# Minibinder substitutions against a Brevibacterium Htaa domain

The target is an Htaa domain-containing protein from Brevibacterium.

Target sequence: MTTLTLHSRRTGIPARYEITGAGFPATRIGSRTLRRGGEIDIDGARFALTSGSFGTAYTLRPAAHANAPDGSAQPVATAERTGTTGWTIAAGDRDYRLAPAPDSRDLELRDGDGALCGRIGRTGWSSRVIGAEFDGLDRPLAVFVLCLGLATGQRRRRTVTVAGG

Starting binder: MRKELKELYEEYIDRLDAYGVAPFFQDGVFYFDEDDEEIAAANAEIVERLMQEVAERLRRIKRR

Predicted starting complex, target first:
């Protein structure tokens, strides 16, 4: 079992994220890629991130499969929001849930048995630096889960109520 | 109508991104997450105006 430690540093306007971890090249993701999708280099391989369903669904695929018709290749992972702060994640035959921790603003990653296998630190920090630890995830999946944490927002959420409409 | 909602979402996603705000739409509600709190706070009046524009456009879409 290998613990993978990642950090994400945000710079610029629009934001650019640099995700680093021991033993693999930095992964660079612009906020536009995070919002609309795009290609990402992770650990020496190229992947395609897609964003759908008005910011509530994400998929990561190897980039070689990005030119194939939709549904012709198995993704590395898919994710859908659960409520407004959490995600369900499918990666092959494994399932995960990413959700706020009960005693902090951290996000906790749990497998299908409910066992804690990761944590993303969103609380008490500047929104510019986020740390994460994952147990038993390969690098592309770990980066994908961290991207979900980045997409979940940091501190403040506002809503637009459409009463009567 | 689903096309109008998609166009609305896509139009404002880039405009809000410039101010460190990420929108998503779920169950009839637009959510606006601040992922760059410092920039969003510095531009609070513009962000509020953009959110109000989204609300008005969404009301018009729902009335159809």

All structures and binding changes here are computed predictions, not measurements.

## 1. Ala18 to Glu and Ala22 to Ser

The mutant carrying Ala18 to Glu and Ala22 to Ser is predicted to be about as good a binder as the starting design, which remains the incumbent. Binder loop position 18 only grazes target Ile13 with either side chain. On the binder's first strand, Ser22 keeps alanine's contact with target Arg35 and adds a hydrogen bond, without evident net benefit.

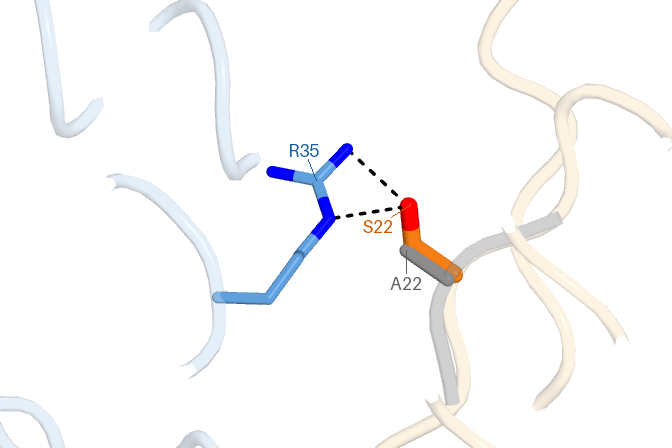
Ala22 to Ser beside target Arg35, with the old side chain gray, the new one orange and target residues blue. In every panel, a dashed line is a polar contact in that particular model; the text follows the consensus of the predictions, so the two can differ.

## 2. Gln26 to Leu

For Gln26 to Leu, predicted binding is higher, and the mutant becomes the incumbent. On the binder's first strand, glutamine lies against target Thr56 and hydrogen-bonds to the backbone of target Gly83. Leucine gives up that bond but rests against both residues, suggesting that this patch suits a nonpolar side chain.

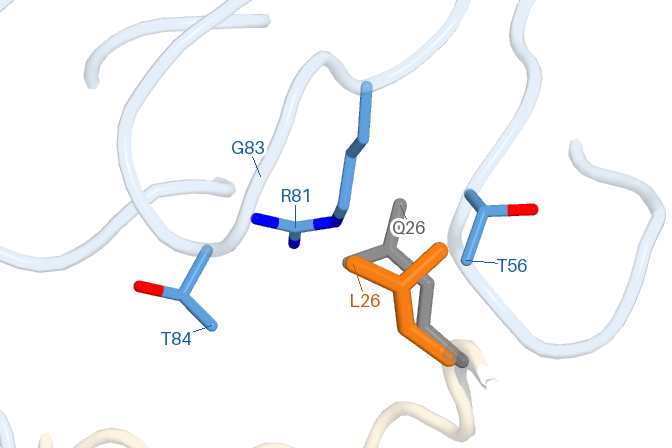
Gln26 to Leu with target Thr56, Arg81, Gly83 and Thr84.

## 3. Met1 to Ser and Asp33 to Asn

With Met1 to Ser and Asp33 to Asn, the modelled complex seems more tightly bound, and both are carried forward. Binder position 1 has no stable target contact either way. On the second strand, Asn33 trades aspartate's salt bridge with target Arg156 for close contact with that arginine and a hydrogen bond to the target's Ala151 backbone. The amide, a donor that aspartate lacks, may explain the gain, but neither substitution is tested alone.

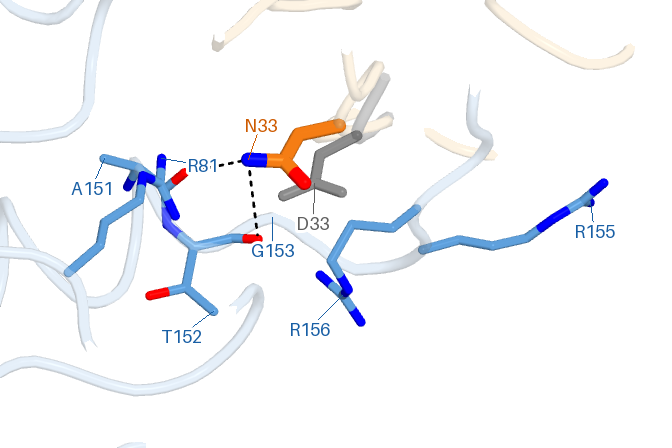
Asp33 to Asn with target Ala151, Thr152 and Arg156.

## 4. Tyr31 to Glu

Relative to the incumbent, Tyr31 to Glu is predicted to bind far worse and is dropped. The tyrosine, on the binder's second strand, lies against target Thr84 and Arg158, whereas the mutant cannot be placed reliably. A carboxylate apparently cannot replace the ring's broad surface, even beside arginine.

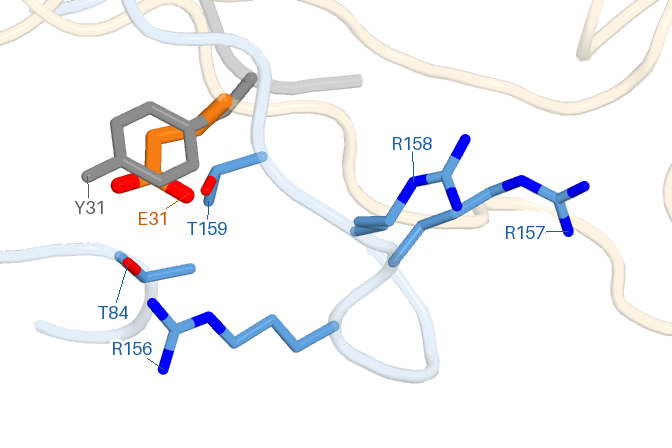
Tyr31 to Glu with target Thr84, Arg156 and Arg158.

## 5. Pro23 to Leu

The Pro23 to Leu mutant is expected to bind much less tightly than the incumbent, which stays. Proline, in the binder's first strand, just brushes target Phe54, and leucine makes no lasting contact. Binder Asn33 also loses its bond to target Ala151, so proline's rigidity may help position its neighbors.

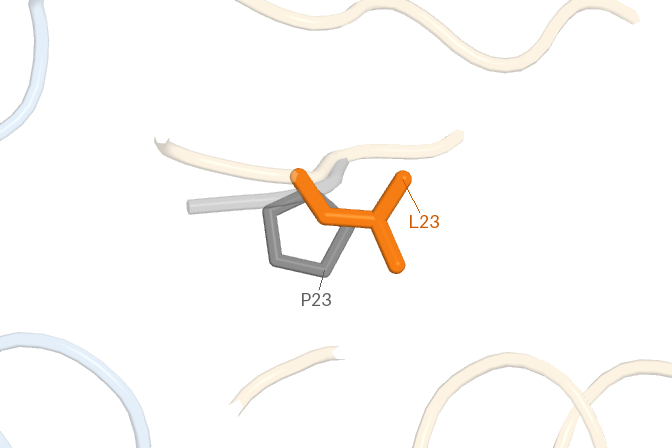
Pro23 to Leu, with no target residue close enough to draw.

## 6. Phe30 to Asn

With Phe30 to Asn, the binder is predicted to hold the target far less strongly, so phenylalanine stays. Binder Phe30 pairs backbone to backbone with target Thr159, while the mutant has no dependable modelled position. Asparagine is smaller and less suited to strands, and may undermine this pairing.

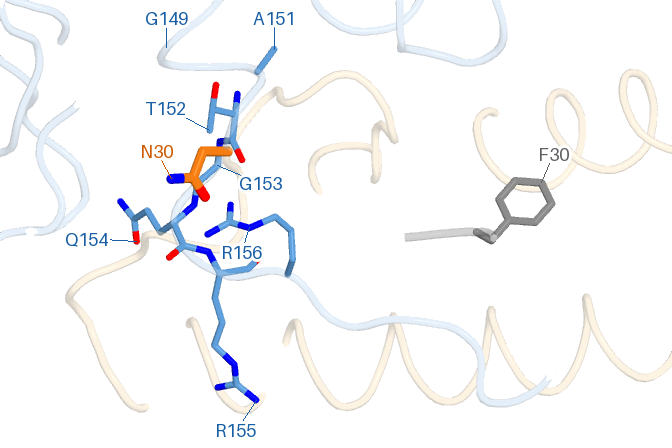
Phe30 to Asn, laid onto the earlier design's pose, with target Ala151, Gln154 and Arg156.

## 7. Arg60 to Glu

The Arg60 to Glu mutant is a better predicted binder and becomes the incumbent. Neither side chain, late in the binder's second helix, contacts the target consistently. Elsewhere, binder Leu26 gains contact with target Thr84, and binder Glu34 with target Arg157. Extra negative charge may suit this arginine-rich target, but no direct contact explains the gain.

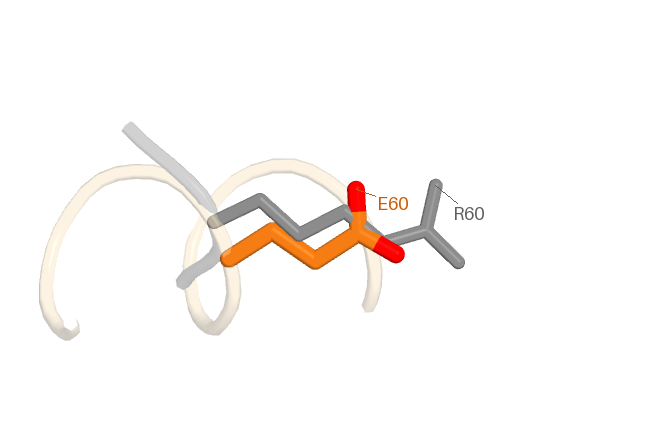
Arg60 to Glu, with no target residue within drawing range.

## 8. Ile39 to Glu

For Ile39 to Glu, predicted binding is much lower, and the incumbent stands. Isoleucine, early in the binder's second helix, skims target Arg10, while glutamate forms a salt bridge with target Arg128. The strand pairing also slips, moving binder Phe30 from target Thr159 to Val160. The new bridge may come at the cost of hydrophobic support for the binder's arrangement.

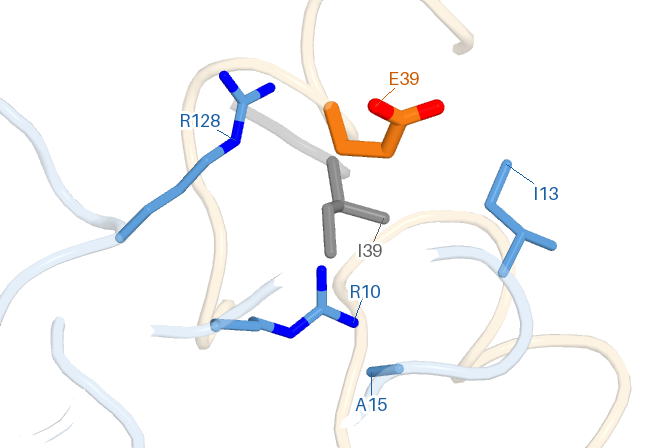
Ile39 to Glu with target Arg10, Ile13 and Arg128.

## 9. Ala22 to Ser and Asp35 to Val

With Ala22 to Ser and Asp35 to Val, the modelled complex seems far more loosely bound, and neither is kept. Binder Ser22 still touches target Arg35. In the binder's loop, Val35 exchanges aspartate's salt bridge to that arginine for contact with target Ala151 and Gly153, and the strand pairing shifts. This mutant alone cannot apportion the loss.

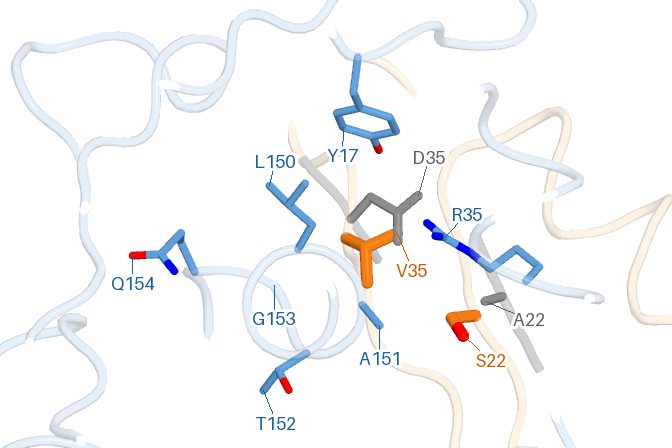
Asp35 to Val and Ala22 to Ser, with target Arg35, Ala151 and Gly153.

## 10. Lys6 to Glu

Relative to the incumbent, Lys6 to Glu is expected to bind far worse and is discarded. Both side chains lie against target Phe54 from the binder's first helix, although binder Phe30 and Glu37 lose hydrogen bonds to the target. Lysine's long, cationic side chain may suit the aromatic ring better, so added negative charge is not a general recipe.

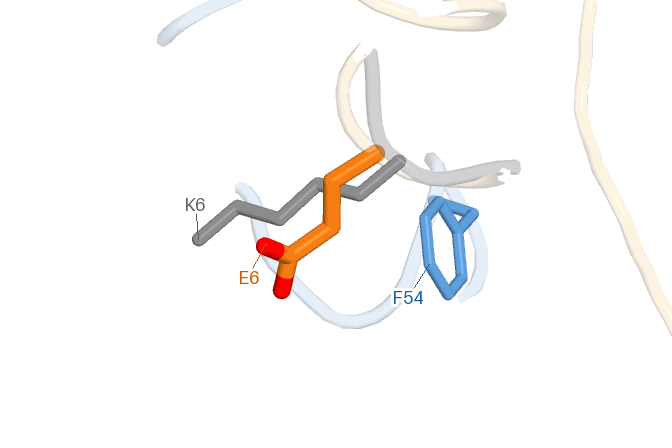
Lys6 to Glu beside target Phe54.

## 11. Asp35 to Val

The Asp35 to Val mutant is predicted to bind less tightly than the incumbent, so aspartate stays. Binder Val35 again touches target Ala151 and Gly153, which apparently does not repay the lost salt bridge with target Arg35. The drop is smaller than in mutant 9, suggesting that Ser22 contributes there.

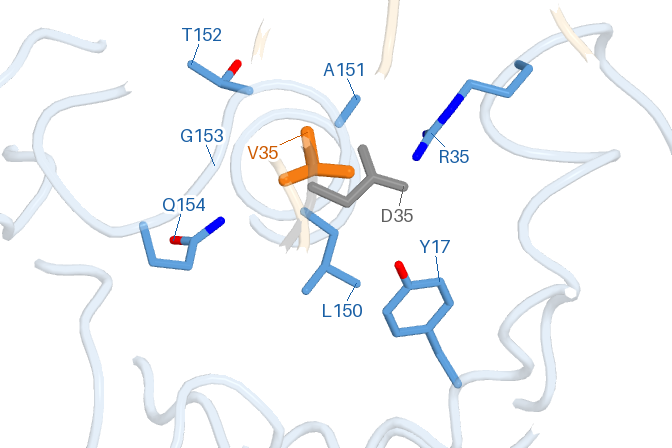
Asp35 to Val with target Arg35, Ala151 and Gly153.

## 12. Asp14 to Asn

With Asp14 to Asn, the binder is expected to bind much less strongly, and the substitution is dropped. Aspartate on the binder's first helix forms a salt bridge with target Arg36. Asparagine hardly reaches that arginine, and binder Glu10 loses its backbone hydrogen bond to it. Since the two side chains are similar in size, charge is probably what matters.

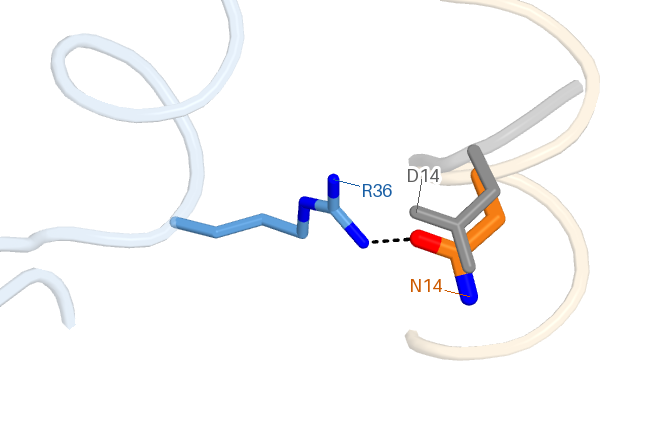
Asp14 to Asn beside target Arg36.

## 13. Ala22 to Ser

The Ala22 to Ser mutant is a far worse predicted binder than the incumbent, which stays. Alanine sits against target Arg35, but serine makes only glancing contact, and binder Phe30 loses its pairing with target Thr159. Serine is tolerated in mutant 1, alongside Glu18 and in the starting sequence, so its effect seems to depend on context.

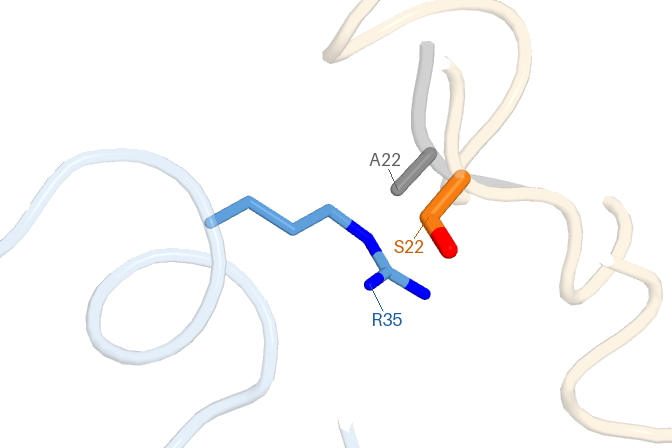
Ala22 to Ser beside target Arg35.

## 14. Asp35 to Glu and Glu37 to Val

For Asp35 to Glu with Glu37 to Val, predicted binding is much lower, and neither is adopted. Binder Glu35 retains the salt bridge with target Arg35 and adds a hydrogen bond to target Tyr17. At the start of the binder's second helix, Val37 loses glutamate's salt bridge with target Arg105 and the backbone hydrogen bond to target Gln154. Valine is the likelier cause, though it is not isolated.

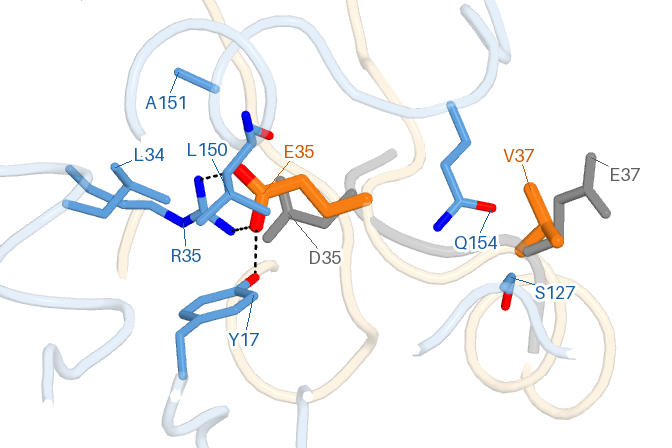
Asp35 to Glu and Glu37 to Val, with target Tyr17, Arg35, Ser127 and Gln154.

## 15. Arg59 to Lys

With Arg59 to Lys, the modelled complex seems more loosely bound, so arginine is retained. From the binder's second helix, arginine lightly touches target Thr161 and Val162, while the shorter lysine makes no persistent contact. Charge is unchanged, and such faint contacts offer little explanation.

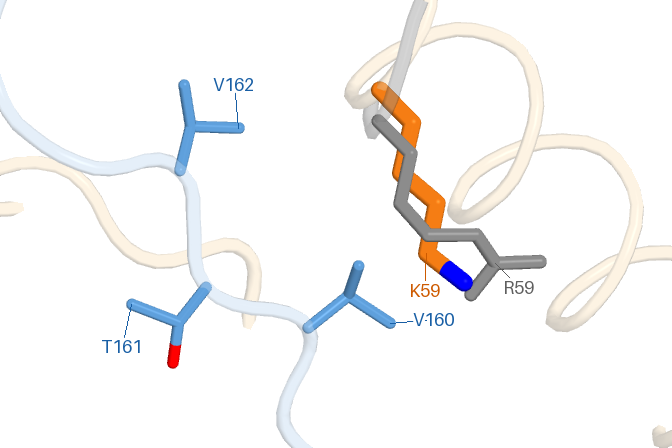
Arg59 to Lys with target Val160, Thr161 and Val162.

## 16. Pro23 to Leu

Relative to the present incumbent, Pro23 to Leu is again predicted to bind far worse and is dropped. Neither residue contacts the target steadily, but flanking binder residues Ala22 and Phe24 lose contact with target Arg35 and Arg156, respectively. This fits a role for proline in shaping the strand.

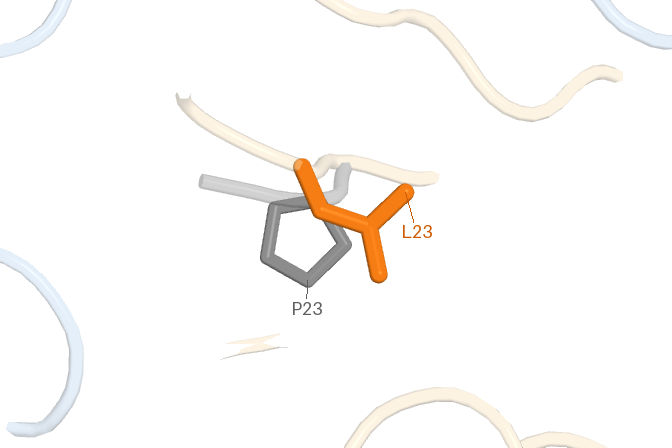
Pro23 to Leu, with no target residue near enough to show.

## 17. Ala22 to Arg and Phe24 to Glu

The mutant with Ala22 to Arg and Phe24 to Glu is expected to bind much less tightly, and the incumbent stays. Originally, binder Ala22 meets target Arg35, and binder Phe24 nestles among target Gly55, Arg81, Thr84 and Arg156. The mutant yields no trustworthy placement. Repulsion between arginines and loss of the ring are both plausible causes that cannot be separated here.

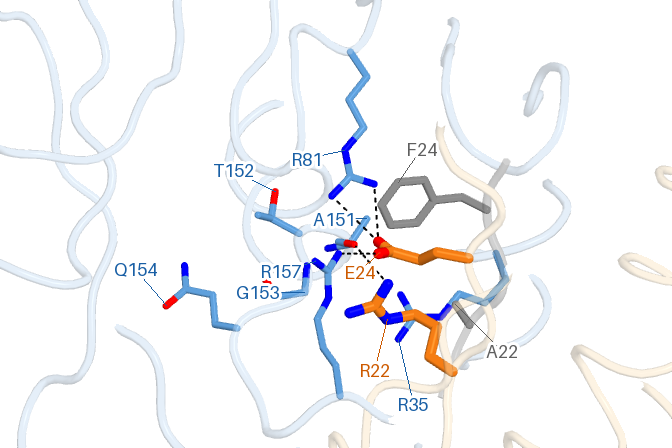
Phe24 to Glu and Ala22 to Arg, with target Arg35, Arg81 and Arg157.

## The resulting design

The best design is mutant 7, which combines Met1 to Ser, Gln26 to Leu, Asp33 to Asn and Arg60 to Glu. It is predicted to bind far better than the starting design, with a confidently modelled interface.

Final binder: SRKELKELYEEYIDRLDAYGVAPFFLDGVFYFNEDDEEIAAANAEIVERLMQEVAERLREIKRR

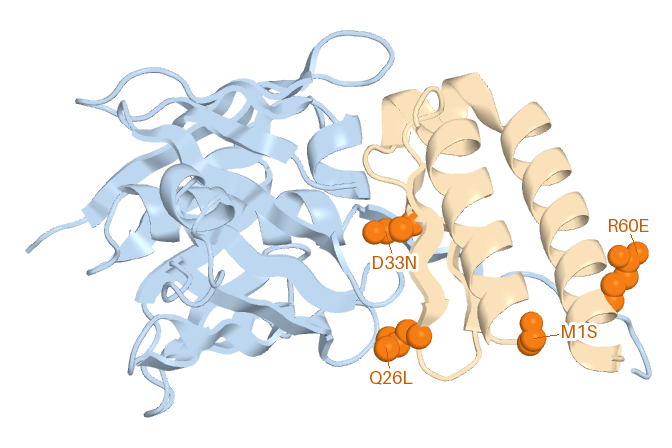
The whole final complex, with the target pale blue, the binder pale orange and side chains that differ from the start as orange spheres.

## What the target wants

The predictions favor a binder whose strands pair with the target's backbone: binder Phe25 with target Phe54, and binder Phe30, Phe32 and Glu34 along target Gln154 to Thr159. Around this pairing, they favor aromatics at binder positions 24, 30 and 31, nonpolar Leu26 against target Thr56, Gly83 and Thr84, and possibly an amide at binder position 33.

Acidic side chains are favored where they meet particular arginines: binder Asp14 with target Arg36, binder Asp35 with target Arg35, and probably binder Glu37 with target Arg105. Binder Asp17, Glu34, Asp36, Glu38 and Glu48 form further salt bridges but are untested.

The predictions argue against adding acid indiscriminately: it is favored at binder position 60, away from the interface, but is costly in place of Lys6, Tyr31 or Ile39. They also favor keeping binder Ala22, Pro23 and Arg59, whose small or absent contacts understate their apparent importance.